# Mutating a minibinder against a Pseudomonas DUF4145 domain-containing protein

Target sequence: MPLVNDMQRLVERTIDHLGGLERFHKVINTELTDMTRRWELDVTNIGRILRSHLYVEYYLTEHIAKANPRLGDLSQARLTFAQKLSLLDTSHDRLRGLVSGLRQINAVRNRLAHRLEAMLTAEDVQIFLTHPLFSAMRIEGAKPSTPSVEPIDVLEKFAQFAAHLLANEFSEFAMAVGKAVDEDIAQRNS

Starting binder: MTEAELFLDFLVQKLKNGTFTEYAEYVRSNEKYTEEEKKEMLDFASYNWHILSDERVERYRKSL

A model of the two together, with the target as the first chain:
């Protein structure tokens, strides 16, 4: 028998095992749709969460290095995100609410690294909304509209807020402003 | 608005106003600024709100 006839028989047996032609088409289309959905989900949401985590970690590392100039190049030390958080000086109230939010970004990123279809939920981002300054900036920045409540939007906004706060404490601009203010005070009191 | 103008207005208002919400209300209510200028002012303040620590702000207020 020709090779084509053998292949036609394999096709017919496959269709029979799947429960007929109609079900064969449904199975094939469902499997392709599910595979495509899973591929696209990973690129969209996981990418946004990974970017947020990387963005924050960059400025966290820069902040720690500037706060501790004798530590050298921290990128070579292979510190974890959690270890970097433990190096933050929380003696000032401005960083206290930030640490819990940064831990939550790290926890979300780690959870999603282990589950293909894990979803970001409103509960996952609730801690960010408790930060008074973040909440004020989020609300005021959205006016006359209201800010997005989608969990991924909240997480990304908090990551940007946190990175800016970490960056601005020791930036060259911030240092110059601080020196100018201190000098003005000294001149007024003298 | 130039960066110097944004910075000057931010400093004056941050030292007068205690919260970001108060600053945002000042900006939105001030008719001398265009809507584009108001956006620039709020963006600058959002980015730079912590450029002065609360301790340094309080010391400067006491010196006035």
């Amino acid at each position: 028998m020709p090779l084509v006839n053998d292949m036609q028989r394999l096709v017919e047996r496959t269709i029979d095992h799947l429960g007929g032609l109609e079900r064969f088409h449904k199975v094939i289309n469902t499997e392709l749709t599910d595979m495509t959905r899973r591929w696209e989900l990973d690129v969209t949401n996981i990418g946004r969460i990974l970017r947020s985590h990387l963005y924050v970690e960059y400025y966290l590392t820069e902040h720690i290095a500037k706060a501790n100039p004798r530590l050298g190049d921290l990128s070579q030390a292979r510190l974890t995100f959690a270890q970097k958080l433990s190096l933050l000086d929380t003696s000032h109230d401005r960083l206290r609410g930030l640490v819990s939010g940064l831990r939550q970004i790290n926890a979300v990123r780690n959870r999603l690294a282990h589950r293909l279809e894990a979803m970001l939920t409103a509960e996952d981002v609730q801690i960010f909304l408790t930060h008074p300054l973040f909440s004020a900036m989020r609300i005021e920045g959205a006016k006359p509209s209201t800010p997005s409540v989608e969990p991924i939007d909240v997480l990304e906004k908090f990551a940007q807020f946190a990175a800016h706060l970490l960056a601005n404490e020791f930036s060259e601009f911030a240092m110059a402003v601080g020196k100018a203010v201190d000098e003005d005070i000294a001149q007024r009191n003298s | 608005m130039t960066e110097a103008e944004l910075f000057l207005d931010f400093l004056v208002q941050k030292l007068k106003n205690g919260t970001f919400t108060e600053y945002a209300e000042y900006v939105r209510s001030n008719e001398k600024y265009t809507e584009e200028e108001k956006k620039e002012m709020l963006d600058f303040a959002s980015y730079n709100w912590h450029i002065l620590s609360d301790e340094r702000v309080e010391r400067y207020r006491k010196s006035l």

All structures and effects described here come from computational prediction and may not reflect real binding.

## A24K+S46I+I51Y

The binder's Ala24 rested against the target's Glu140, Ser46 grazed Met137, and Ile51 sat against Phe173, Ala174 and Val177. With the starting design as the reference, predicted affinity fell sharply after A24K+S46I+I51Y. The mutant could not be placed reliably on the target. All three side chains grew, so crowding was plausible, but none could be singled out.

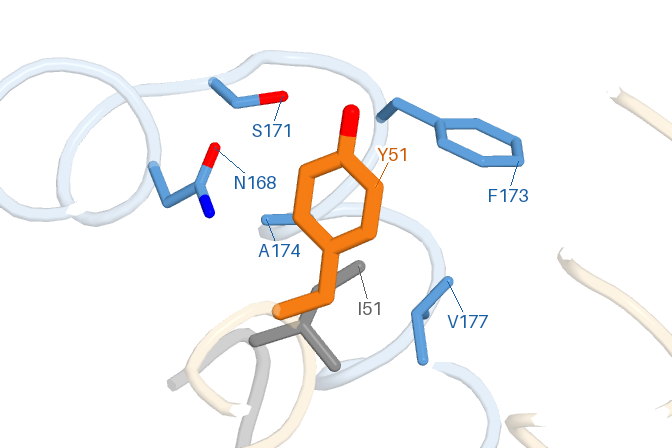
I51Y near the target's Phe173, Ala174 and Val177, with the old side chain gray, the new one orange and target residues blue. Only one of the repeated predictions is pictured each time, with dashes for its possible hydrogen bonds; some don't hold up in repeat predictions, and the text doesn't count them.

## F7M+L52G+S63F

The binder's Phe7 touched the target's Phe173 and Val177, Leu52 touched Val177 and Val181, and Ser63 met Ile185 and Arg188. With F7M+L52G+S63F applied, modelled binding went down. Met7 kept only Phe173, Phe63 only Arg188, and Gly52 nothing lasting. The binder's Arg56 also lost its salt bridge to the target's Asp182. Thinner coverage of the hydrophobic surface probably contributed.

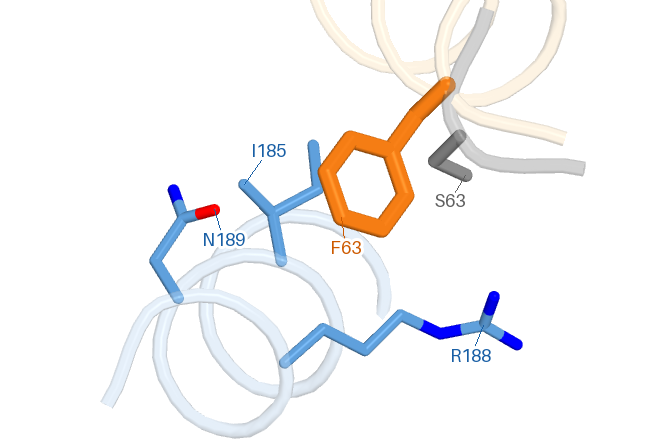
S63F beside the target's Ile185, Arg188 and Asn189.

## F7L+H50S+I51V

Alongside Phe7, this mutant changed the binder's third helix, where His50 lay against the target's Arg94, Leu133 and Leu165, and Ile51 against Phe173, Ala174 and Val177. There was reason to expect stronger binding from F7L+H50S+I51V, and it became the reference.

Leu7 retained Phe173. Ser50 gave up Leu133 but hydrogen-bonded to the target's Asn168, which Val51 also reached. Smaller side chains may have let the helix settle against Asn168, though the credit belonged to the set.

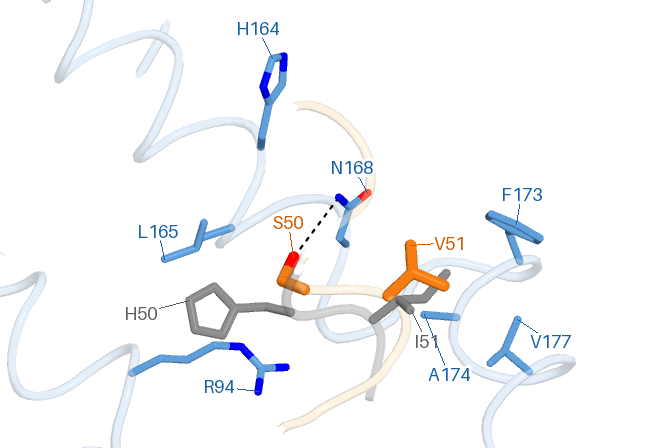
I51V and H50S among the target's Leu165, Asn168, Phe173 and Val177.

## N48F

The binder's Asn48 leaned on the target's Phe173. The predicted verdict on N48F was no real departure from the reference, so it was not kept. Phe48 touched the same ring, while the binder's Val51 lost the target's Val177, perhaps offsetting any benefit of pairing aromatics.

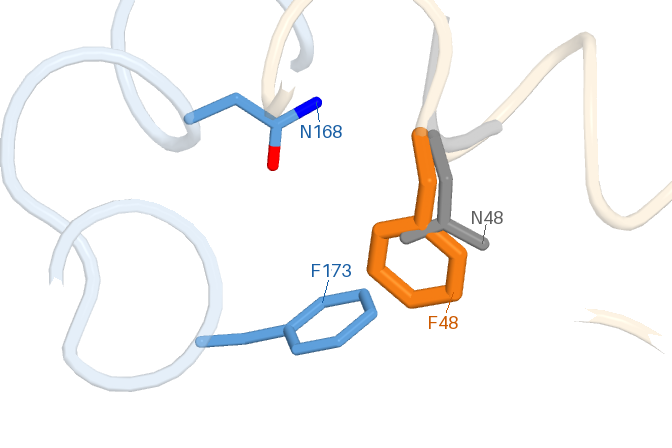
N48F beside the target's Asn168 and Phe173.

## T21I+S53R+L64W

The binder's Thr21 only brushed the target's Ala136 and Glu140, as Ser53 did Arg94 and Leu64 did Arg188. Computed affinity decreased after T21I+S53R+L64W. All three replacements made fuller contact, and Arg53 formed a salt bridge with the target's Glu169. However, it also put a positive charge beside Arg94, which may have outweighed those gains.

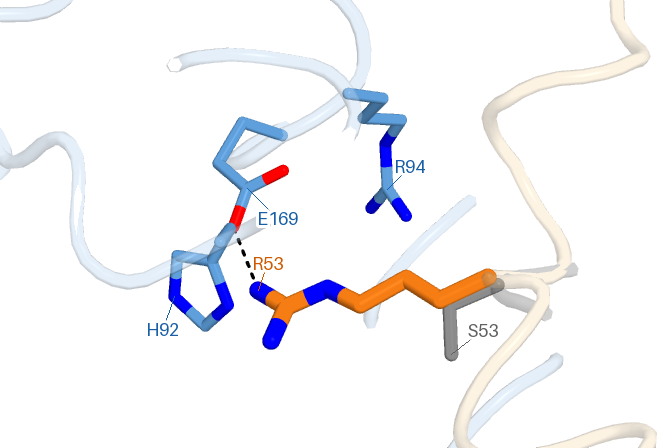
S53R near the target's His92, Arg94 and Glu169.

## Y47T+N48F

The binder's Tyr47 lay against the target's His164 and made a backbone hydrogen bond to Asn168, while Asn48 touched Phe173. With Y47T+N48F, predicted binding went up, making this the new reference.

Thr47 and Phe48 kept those same partners, so the contacts did not explain the gain. Since N48F alone had been neutral, Y47T probably mattered, either by itself or by accommodating the neighboring ring.

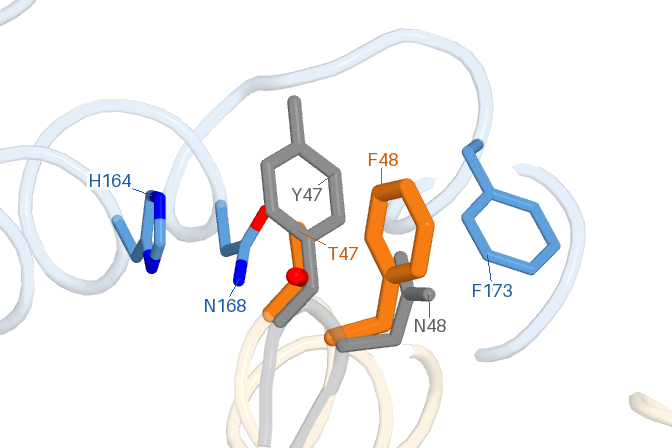
Y47T and N48F facing the target's His164, Asn168 and Phe173.

## F20Q+R28Q

In the binder's second helix, Phe20 covered the target's Met137 and Glu140, and Arg28 formed a salt bridge with Glu140 despite lying near Lys143. F20Q+R28Q was expected to make binding much weaker.

Gln20 kept only Met137, and Gln28 hydrogen-bonded to the backbone of Glu140 and Lys143. The binder shifted, and its Trp49 came off the target's Leu133 and Met137. Losing both a ring and a charge pair may have unmoored this side.

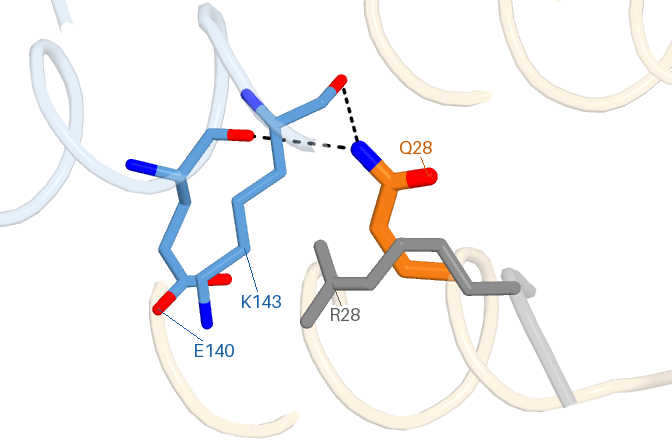
R28Q near the target's Glu140 and Lys143.

## M41A

Met41, in the binder's third helix, had no consistent contact with the target. Predicted affinity increased after M41A, which was carried forward into the reference.

Ala41 did not reach the target either, but the first helix engaged differently: Leu8 replaced Leu7 against the target's Phe173, and Leu11 met Val177. The small, helix-friendly alanine may have acted indirectly, by letting the binder's helices repack.

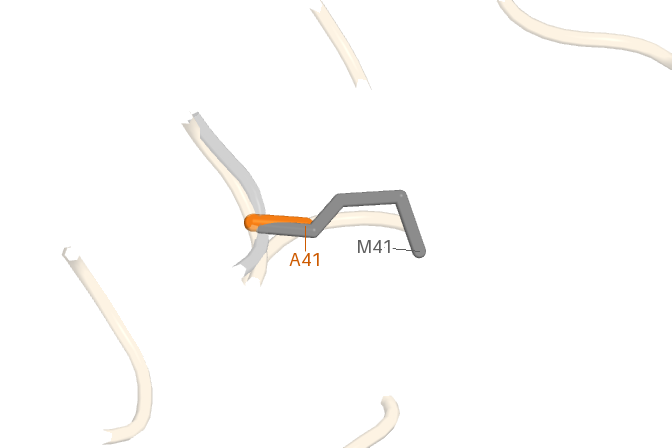
M41A, with no target residue close enough to be drawn.

## L11F+F48W+L64A

The binder's Leu11, Phe48 and Leu64 touched the target's Val177, Phe173 and Arg188, respectively. For L11F+F48W+L64A, the prediction was a decline from the reference. Phe11 kept Val177, Trp48 added Asn168, and Ala64 scarcely reached Arg188. The binder's Leu8 and Phe44 left Phe173 as Leu7 returned, suggesting that the larger rings disturbed the cluster around it.

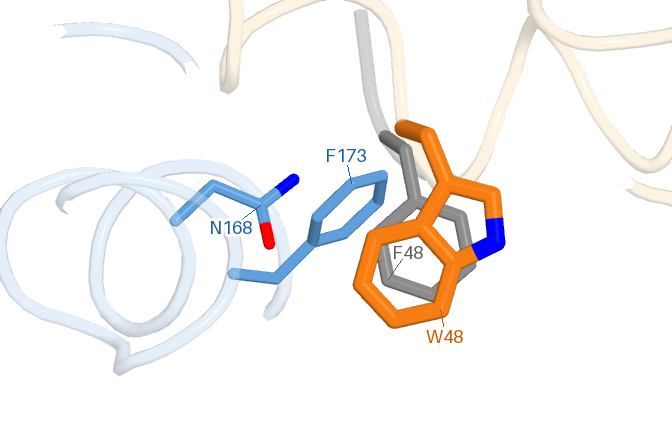
F48W beside the target's Asn168 and Phe173.

## L11A

Here the binder's Leu11, which rested on the target's Val177, was changed alone. Modelled affinity decreased with L11A. Ala11 made no lasting contact, and Leu7 again replaced Leu8 at the target's Phe173. A methyl group was probably too short to cover the valine.

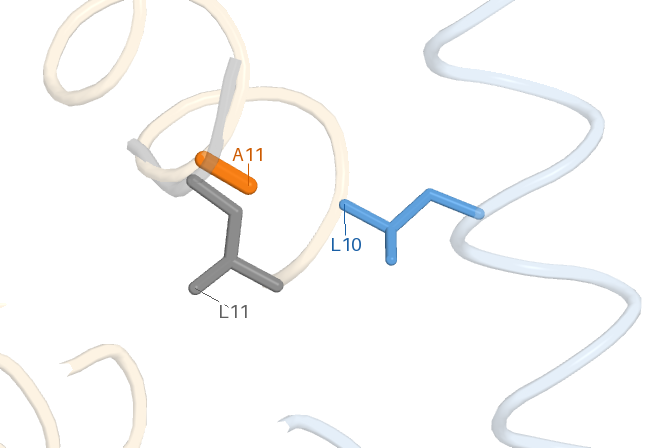
L11A, with the old binder laid onto the new pose and the target's Leu10 drawn.

## L8T+L11V+L15I

Along the binder's first helix, Leu8 touched the target's Phe173 and Leu11 touched Val177, while Leu15 had no regular partner. With L8T+L11V+L15I applied, predicted binding went down. None of the replacements held a target contact. Threonine and valine reach less far than leucine, and all three branch near the backbone, which may have suited the helix poorly.

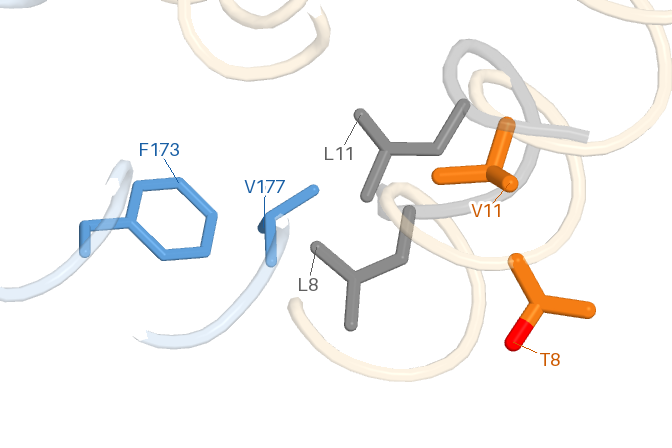
L8T and L11V opposite the target's Phe173 and Val177.

## F48L

The binder's Phe48 sat against the target's Phe173. There was reason to expect weaker binding after F48L. Leu48 still touched that ring, but the binder's Leu8 and Phe44 no longer did. Phenylalanine may have supported this cluster in the current design, even though it had offered no advantage over asparagine earlier.

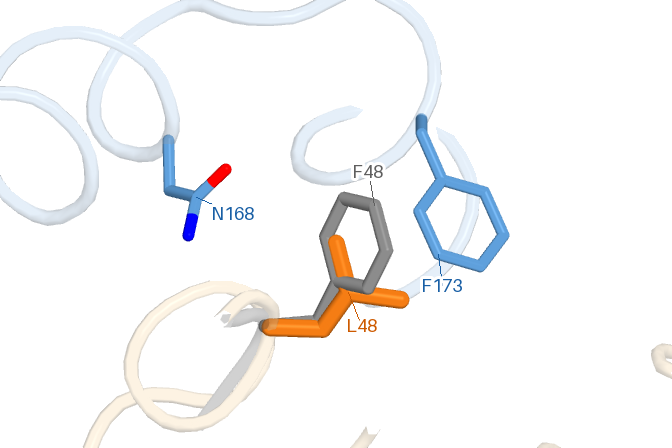
F48L beside the target's Asn168 and Phe173.

## Y60R

Tyr60, in the binder's fourth helix, lay across the target's Val181, Ile185 and Arg188. The computed result for Y60R was a decline from the reference. Arg60 gained a salt bridge to the target's Asp184, but lost Val181 and brought its charge close to Arg188. A neutral ring seemed better suited to this partly hydrophobic, partly charged surface.

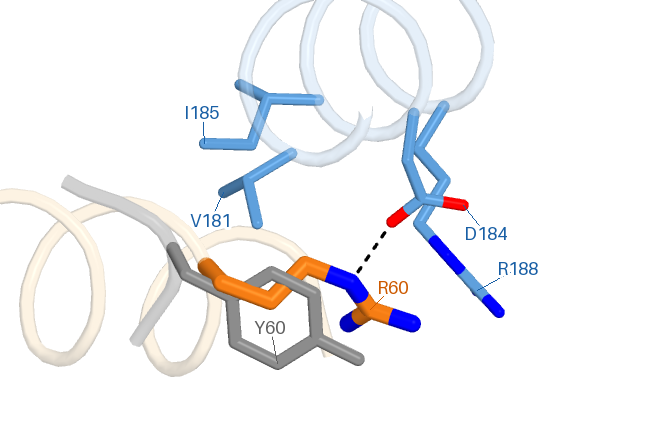
Y60R among the target's Val181, Asp184, Ile185 and Arg188.

## F48Y+R56S

The binder's Phe48 touched the target's Phe173. Arg56 lay along Gly178, Val181 and Asp182, hydrogen-bonding to the Gly178 backbone and forming a salt bridge with Asp182. Predicted affinity decreased after F48Y+R56S. Tyr48 kept Phe173, though the binder's Leu8 and Phe44 lost it. Ser56 only skimmed Gly178 and Val181, so the missing polar bonds were a likely cost.

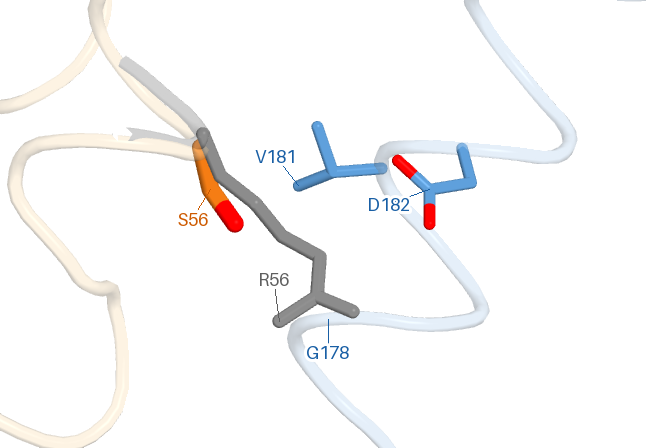
R56S near the target's Gly178, Val181 and Asp182.

## F48T+R56N

This mutant changed the same binder residues, Phe48 at the target's Phe173 and Arg56 at Gly178, Val181 and Asp182. With F48T+R56N, modelled binding went down steeply. Thr48 still touched Phe173, but Asn56 kept only Val181, and the binder's Leu8 and Leu11 lost their contacts. Asparagine, like serine, lacks arginine's reach and charge, and removing the ring at 48 may have compounded the loss.

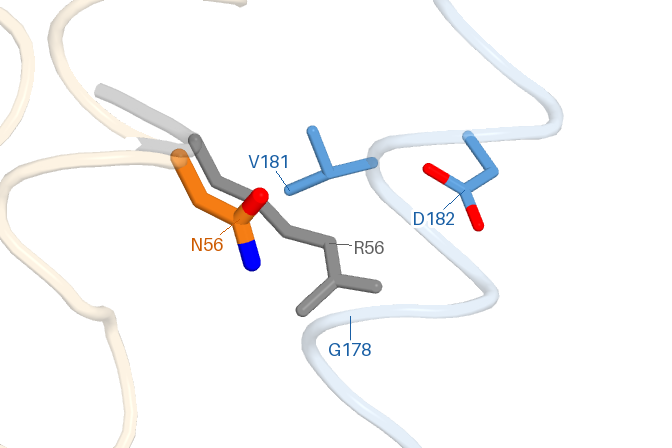
R56N near the target's Gly178, Val181 and Asp182.

## F44Y+S50M+Y60L

The binder's Phe44 touched the target's Phe173, Ser50 met Leu165 and hydrogen-bonded to Asn168, and Tyr60 spanned Val181, Ile185 and Arg188. F44Y+S50M+Y60L was expected to weaken binding greatly.

Tyr44 lost Phe173, and Leu60 lost Arg188. Met50 reached the target's Arg94 and Leu133, as histidine once had, but gave up the hydrogen bond. The binder's Leu8 and Leu11 also disengaged, so the damage may have come from several places.

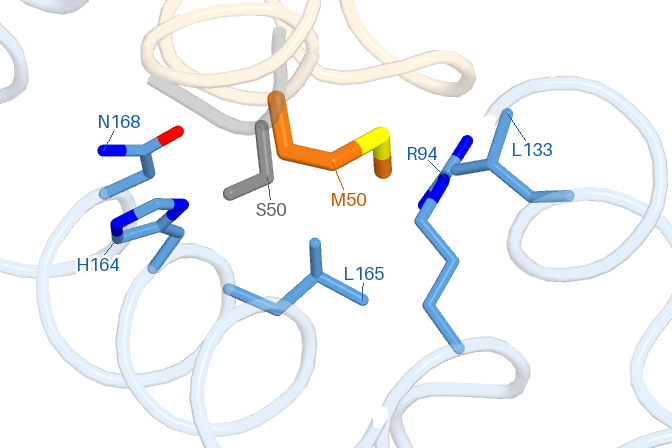
S50M among the target's Arg94, Leu133, Leu165 and Asn168.

## The resulting design

The best design combined F7L+M41A+Y47T+N48F+H50S+I51V. It was predicted to bind far better than the start, with a confidently modelled interface.

Final binder: MTEAELLLDFLVQKLKNGTFTEYAEYVRSNEKYTEEEKKEALDFASTFWSVLSDERVERYRKSL

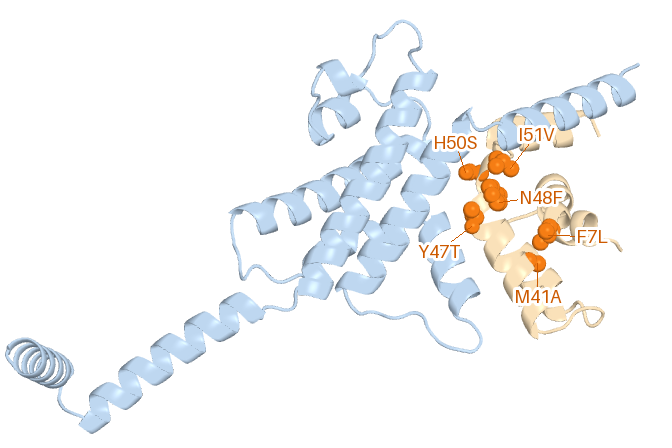
The whole final complex, with the target pale blue, the binder pale orange and side chains that differ from the start as orange spheres.

## What this target wants from a binder

The predictions favored hydrophobic coverage of the target's Phe173 and Val177. The binder's Leu8, Phe44, Phe48 and Val51 surrounded the ring, while Leu11 and Leu52 covered the valine. Single mutations supported leucine over alanine at 11 and phenylalanine over leucine at 48. Away from the interface, alanine beat methionine at 41.

Near the target's His164, Leu165 and Asn168, the favored binders carried small polar residues, Thr47 and Ser50, both hydrogen-bonded to Asn168. On one flank, the binder's Phe20 and Trp49 covered the target's Met137, and Arg28 paired with Glu140. On the other, Arg56 and Arg59 paired with the target's Asp182, and the Tyr60 ring spanned Val181, Ile185 and Arg188. Apart from Tyr60, these preferences rested on combined mutations or on contacts alone.

The predictions argued against shortening the binder's leucines around Phe173 and Val177, removing its arginines opposite Glu140 and Asp182, or adding positive charge beside the target's Arg94 or Arg188, even where that brought a new salt bridge.